Researcher: Which surface of the target does this minibinder cover?

Modeller: A mostly helical patch, with a short loop and several basic side chains, on the HigA family addiction module antidote protein of Phaeovibrio sulfidiphilus. All structures and binding outcomes here are computed, not measured.

Researcher: The target sequence is: MPLHEGTFGLSLPCSGSKGGGIDAVERKNRVPHPGEVLQRTFIDPNGLGINQLARYLGVPAGRVSTIVNGQRAVSADTAVRLARFFGTTALYWMNLQARYDLAQAEESLERQAAAPIPTMAEVLAQPAPVAAPEKKEGRSFLGFPFRKGG

The 74-residue starting binder is: MNAAQKKMLEEFEELKIALRDARREARRNGNDPASLRRVREIRRFLRQAADDAREAFGGALDPPFERILREILQ

A model of the two together, with the target as the first chain:
């Protein structure tokens, strides 16, 4: 079942599968897994097979196939191998992975419906919380047995 | 240009068409804030795609590709 769009059970017409400029914009509306970029931009235009590419990279075919299917991250080791084979920088691949990971983490944080994380500026603008430290100078009990609940 | 560079250029051309269409739509809508946000969003996609291409190939892009990036970034 697709996790992002194309949810089954919708009875309304879907017009998101048209060619041309609208499709390119729709692809950019989400951060792709690096494996999608590998397939679309590097594998397909060069007419490569998954097993063939894995042999050239010196890795198991399962690594390449799970990366392409979006099930495995591009590690630094894989990024270096892809860079040498395709003539890119390794950082290109690591940046694609980092953007994907950050997008996933942002989405996960929003799904948790947790209380918003304040910025440091917001925290520093508030009055100090009323802790029960001793009024004397010296050691305060900031880290001792009371942690902020919850 | 290698095959990956050609594929990236193809996507740039598609995004350029989308930007043109978004600007036309914004003008038809009286440049309302939602339409202008869509225009800015597509410009950001083009900027990101250009930065990705430069990162991928170390800043050494074929001249036709470089020319298109300059036009987009004006």
């Amino acid at each position: 079942m697709p996790l992002h769009e194309g949810t089954f059970g919708l009875s309304l017409p879907c017009s998101g599968s048209k060619g041309g400029g609208i499709d390119a914009v729709e692809r950019k509306n989400r951060v792709p897994h690096p494996g999608e970029v590998l397939q679309r931009t590097f594998i397909d235009p060069n007419g490569l097979g998954i097993n063939q590419l894995a042999r050239y990279l010196g890795v198991p075919a399962g690594r390449v196939s799970t990366i392409v299917n979006g099930q495995r991250a591009v590690s630094a080791d894989t990024a270096v191998r892809l860079a040498r084979f395709f003539g890119t920088t390794a950082l290109y691949w690591m940046n694609l992975q980092a953007r994907y990971d950050l997008a996933q983490a942002e989405e996960s944080l929003e799904r948790q419906a947790a209380a918003p994380i304040p910025t440091m500026a917001e925290v520093l603008a508030q009055p100090a919380p009323v802790a029960a430290p001793e009024k004397k100078e010296g050691r305060s009990f900031l880290g001792f047995p009371f942690r902020k609940g919850g | 240009m290698n095959a990956a560079q050609k594929k990236m250029l193809e996507e740039f051309e598609e995004l350029k068409i989308a930007l043109r269409d978004a600007r036309r739509e914004a003008r038809r809508n009286g440049n309302d804030p939602a339409s202008l946000r869509r225009v800015r969003e597509i410009r950001r996609f083009l900027r990101q795609a250009a930065d990705d291409a430069r990162e991928a190939f170390g800043g050494a892009l074929d001249p036709p590709f470089e020319r298109i990036l300059r036009e987009i970034l004006q």

What does A3P+E55L do to the binder?

Modeller: A3, in helix 1, touches target P45. E55, in helix 2, lies against target L91 and Y92 and hydrogen-bonds to T89 through both backbone and side chain. The design scores above the start and becomes the running best. P3 adds target N46, binder A4 gains target T41, and L55 loses the side-chain hydrogen bond but adds target N95. Leucine may suit its nonpolar neighbours better, though neither change can be credited alone.

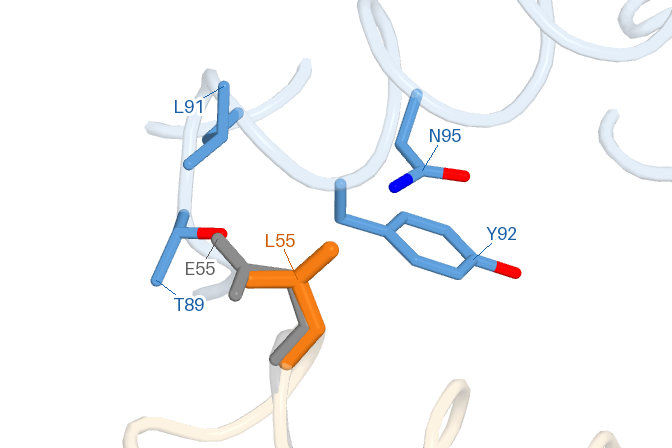
E55L, with the old side chain in gray, the new in orange, and target T89, L91, Y92 and N95 in blue. Here and below, any dashes link polar atoms that lie close in one sampled model; the text follows the consensus of the predictions, so the two can differ.

Researcher: What about E14D?

Modeller: E14, in helix 1, forms a salt bridge with target R27. The design scores about level with the running best, which stays. The shorter aspartate touches target G20 instead, suggesting that the bridge is dispensable.

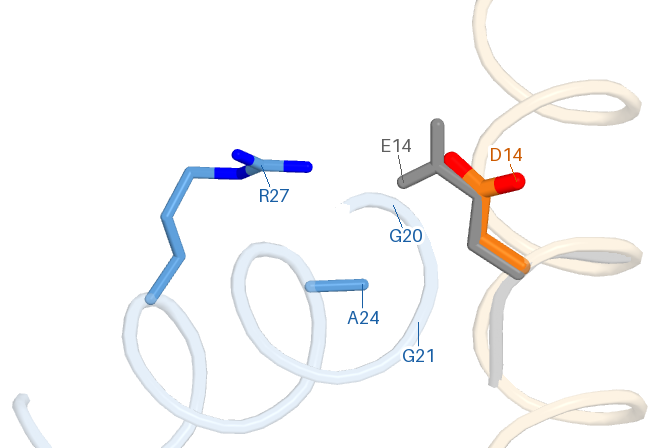
E14D with target G20, G21, A24 and R27.

Researcher: And E41D?

Modeller: E41, in helix 2, only grazes target N29. The result is essentially a tie, so E41 remains. Aspartate makes no lasting contact, and there is probably little here to lose.

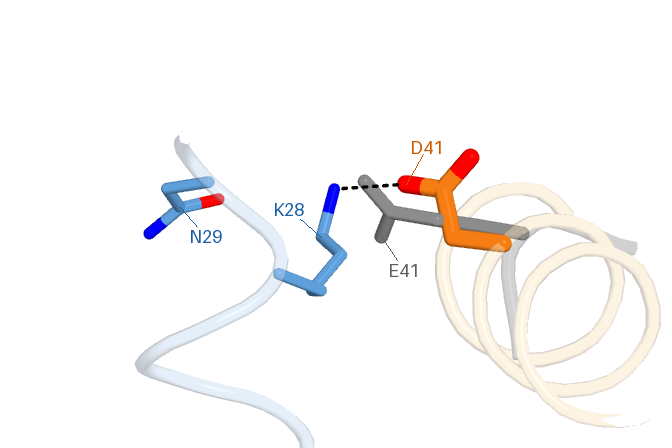
E41D with target K28 and N29.

Researcher: How does M8A fare?

Modeller: M8, in helix 1, nestles against target T41, F42 and Y92. With alanine the design scores far below the running best, and the binder cannot be placed reliably. A lone methyl group probably leaves a gap beside those aromatic rings.

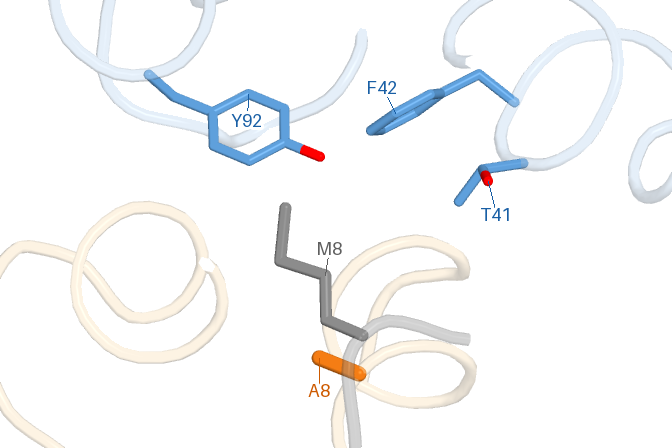
M8A with target T41, F42 and Y92.

Researcher: And M8L?

Modeller: This replaces the same methionine against target T41, F42 and Y92. It too scores far below the running best, with no trustworthy binding arrangement. Leucine is hydrophobic but shorter and branched, so methionine's reach and flexibility seem to matter.

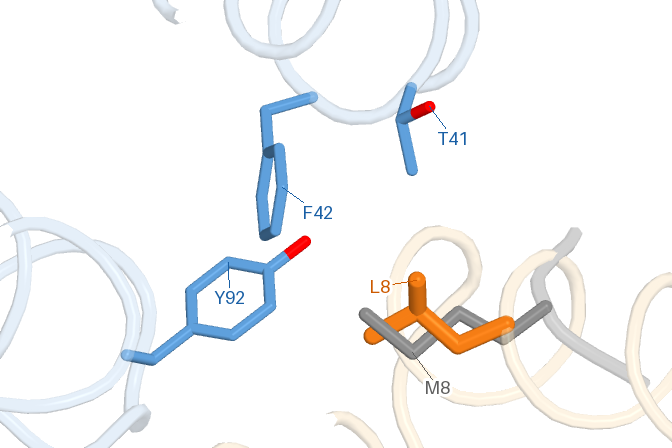
M8L with target T41, F42 and Y92.

Researcher: What happens with E14L+A56Y?

Modeller: E14 pairs with target R27, while A56, in helix 2, touches target Y92 and shares a backbone-to-backbone hydrogen bond with T89. Together the changes score far below the running best and leave the binder's position uncertain. Tyrosine may be too large where the backbones meet, but its effect cannot be separated from that of E14L.

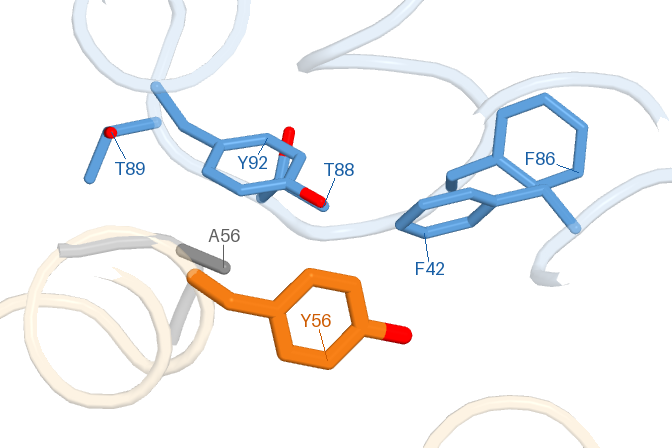
A56Y laid onto the earlier design's pose, with target F42, T88, T89 and Y92.

Researcher: What does D52W do?

Modeller: D52, in helix 2, makes a salt bridge with target R99. Tryptophan scores far below the running best, and no dependable complex emerges. Losing the charge pair, adding a bulky ring, or both could be responsible.

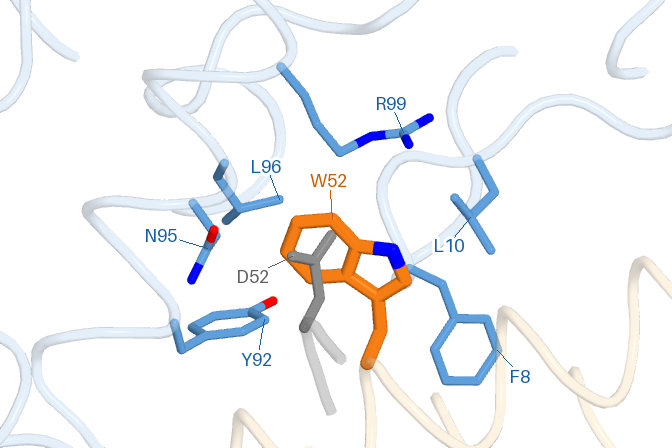
D52W with target Y92, N95, L96 and R99.

Researcher: And A56L?

Modeller: A56 sits against target Y92, its backbone bonded to T89. This design scores far below the running best, with its placement unresolved. As the only change, leucine supports the idea that extra bulk here keeps the backbones apart.

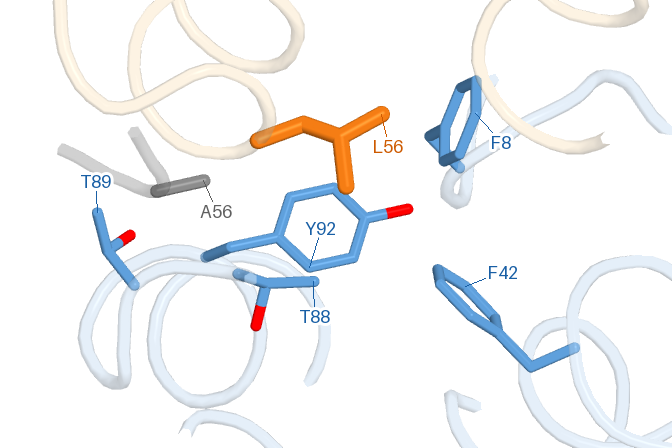
A56L with target F42, T88, T89 and Y92.

Researcher: How about A49D?

Modeller: A49, in helix 2, has no persistent contact with the target. The design scores above the running best and replaces it, carrying D49 forward with P3 and L55. Aspartate forms a salt bridge with target K28, so the gain likely comes from giving that lysine an acidic partner.

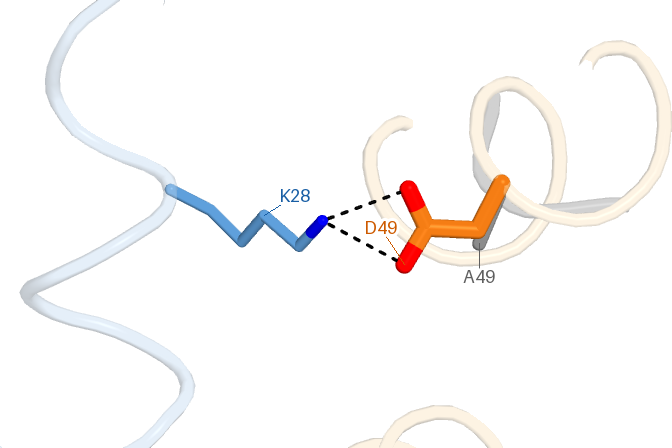
A49D with target K28.

Researcher: What comes of E41R?

Modeller: E41 just brushes target N29. Reversing its charge scores about even with the running best and is not kept. Arginine does hydrogen-bond to target N29, but a peripheral bond that competes with water may be worth little.

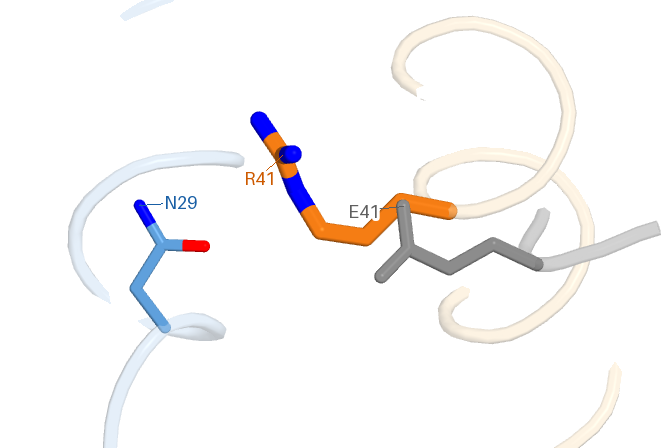
E41R with target N29.

Researcher: And F45S?

Modeller: F45, in helix 2, rests on target V25 and K28. Serine scores below the running best. It still touches target K28 but loses V25, so the ring probably provides useful nonpolar cover.

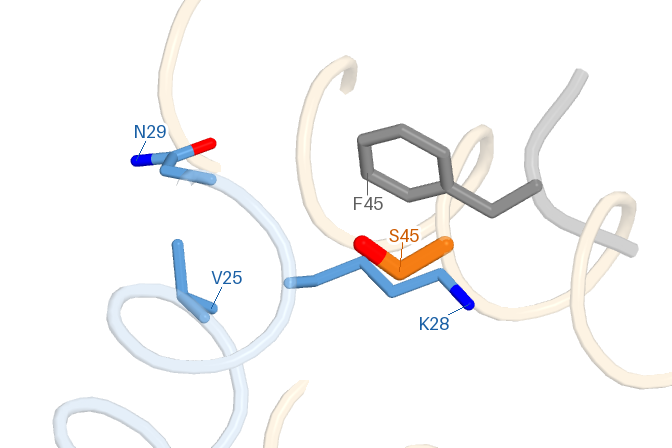
F45S with target V25, K28 and N29.

Researcher: How does E11R fare?

Modeller: In the running best, E11 on helix 1 forms a salt bridge with target R40. Against that design, arginine scores far below. R11 finds no stable partner and the binder shifts: E14 loses target R27, L15 loses target A24, and K7 moves away from the like-charged target R40. Repulsion between the new arginine and target R40 is a plausible cause.

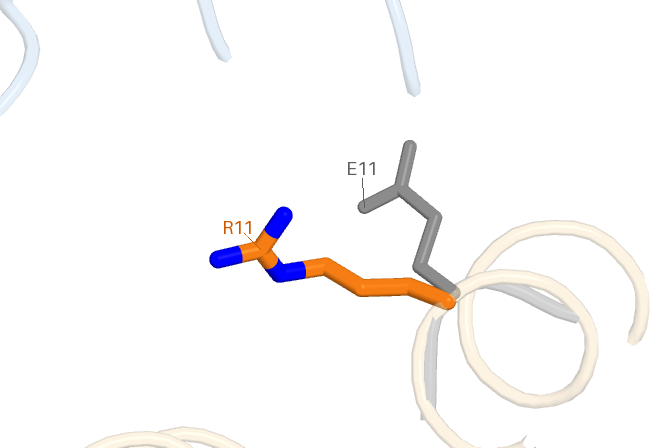
E11R with the old binder laid onto the new pose and no target residue close enough to draw.

Researcher: What about F57D?

Modeller: F57, in helix 2, leans on T88 in the target's loop. The design scores far below the running best, and its docking is uncertain. Aspartate likely removes useful packing and puts a charge where it is poorly accommodated.

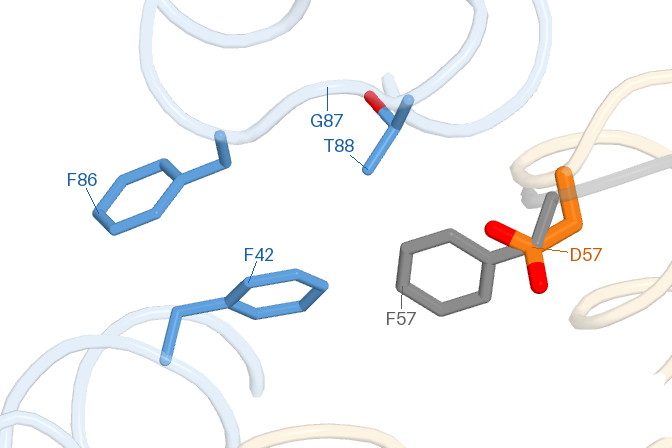
F57D laid onto the earlier design's pose, with target F42, F86, G87 and T88.

Researcher: And L15F?

Modeller: L15, in helix 1, meets target A24, V25 and K28. Phenylalanine scores below the running best. It touches the same residues, so the contacts alone do not explain the drop.

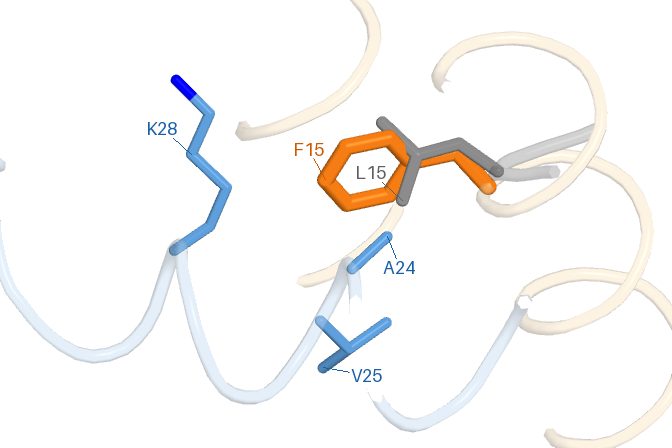
L15F with target A24, V25 and K28.

Researcher: What does M8L do with D49 present?

Modeller: In this running best, M8 contacts target T41 and Y92. The design scores below it. This time leucine can be placed, keeping target T41 but losing Y92, which fits the idea that this position needs reach.

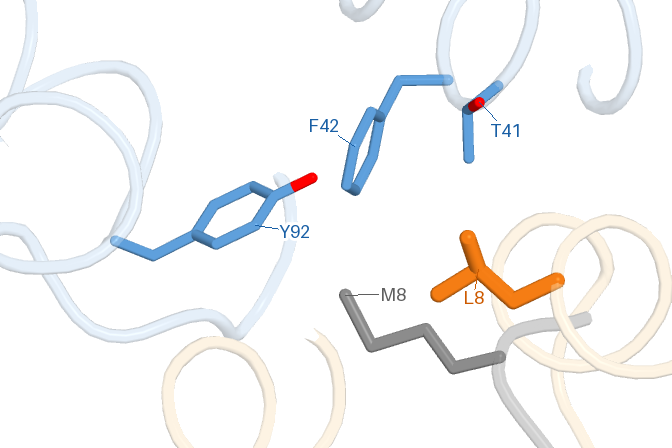
M8L beside target T41, F42 and Y92.

Researcher: How about L15I+A56H?

Modeller: L15 lies against target A24, V25 and K28, and A56 touches target Y92 while bonding to the T89 backbone. The pair scores far below the running best, without a reliable placement. Crowding by histidine would fit the other changes at binder position 56, although isoleucine may also contribute.

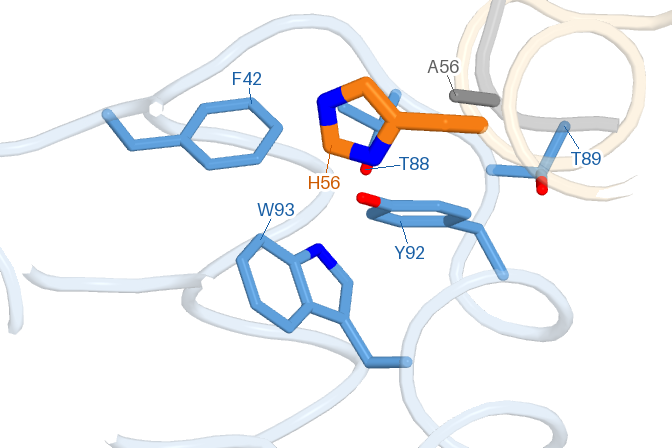
A56H laid onto the earlier design's pose, with target F42, T88, T89 and Y92.

Researcher: And I72V?

Modeller: I72, in helix 3, makes no sustained contact with the target. Valine scores above the running best and is kept. It has no steady target partner either, so its contacts do not explain the gain. An effect on the binder's own packing is possible.

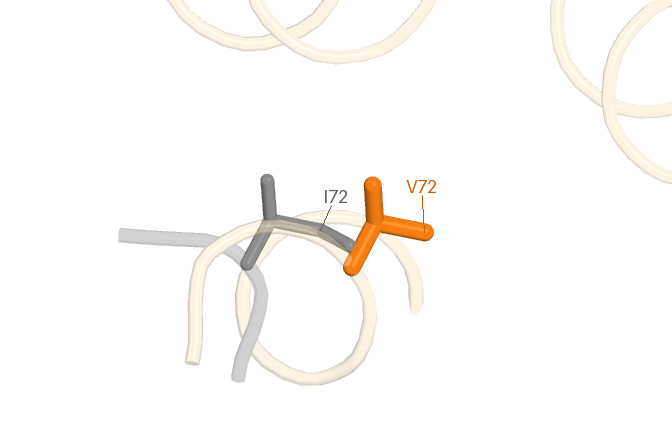
I72V, with no target residue close enough to draw.

Researcher: Which design is best overall?

Modeller: The one carrying A3P+A49D+E55L+I72V, which scores far above the start and has a confidently predicted interface. Its sequence is: MNPAQKKMLEEFEELKIALRDARREARRNGNDPASLRRVREIRRFLRQDADDARLAFGGALDPPFERILREVLQ

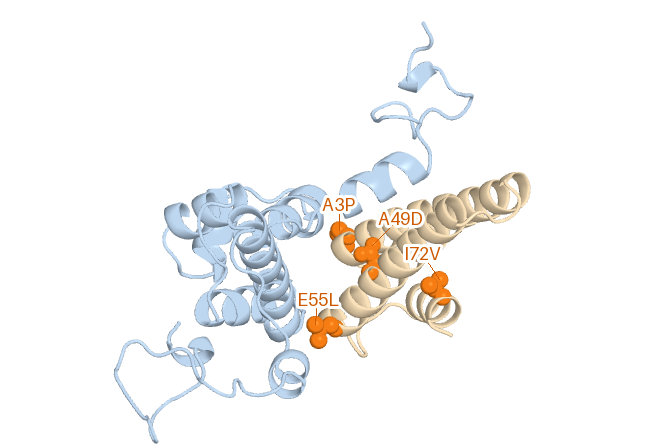
The whole final complex, with the target pale blue, the binder pale orange, and side chains that differ from the start as orange spheres.

Researcher: So what does this target want from a binder?

Modeller: The predictions favor acidic side chains facing its basic ones: binder E11 at target R40, D49 at target K28, and D52 at target R99. The bridge from binder E14 to target R27 appears less important, and binder position 41 tolerates either charge.

They also favor nonpolar side chains of particular shapes. These are a long, flexible M8 against target T41, F42 and Y92, leucine at 15 and aromatic F45 over target V25 and K28, and aromatic F57 beside target T88. A small A56 suits the backbone contact with target T89. P3 and L55 are supported only as a pair, and V72 is favored for reasons the interface does not reveal.

The predictions argue against adding bulk at binder positions 15 or 56, shortening M8, putting a positive charge at 11, trading D52 for a large neutral ring, or replacing F45 or F57 with small polar residues.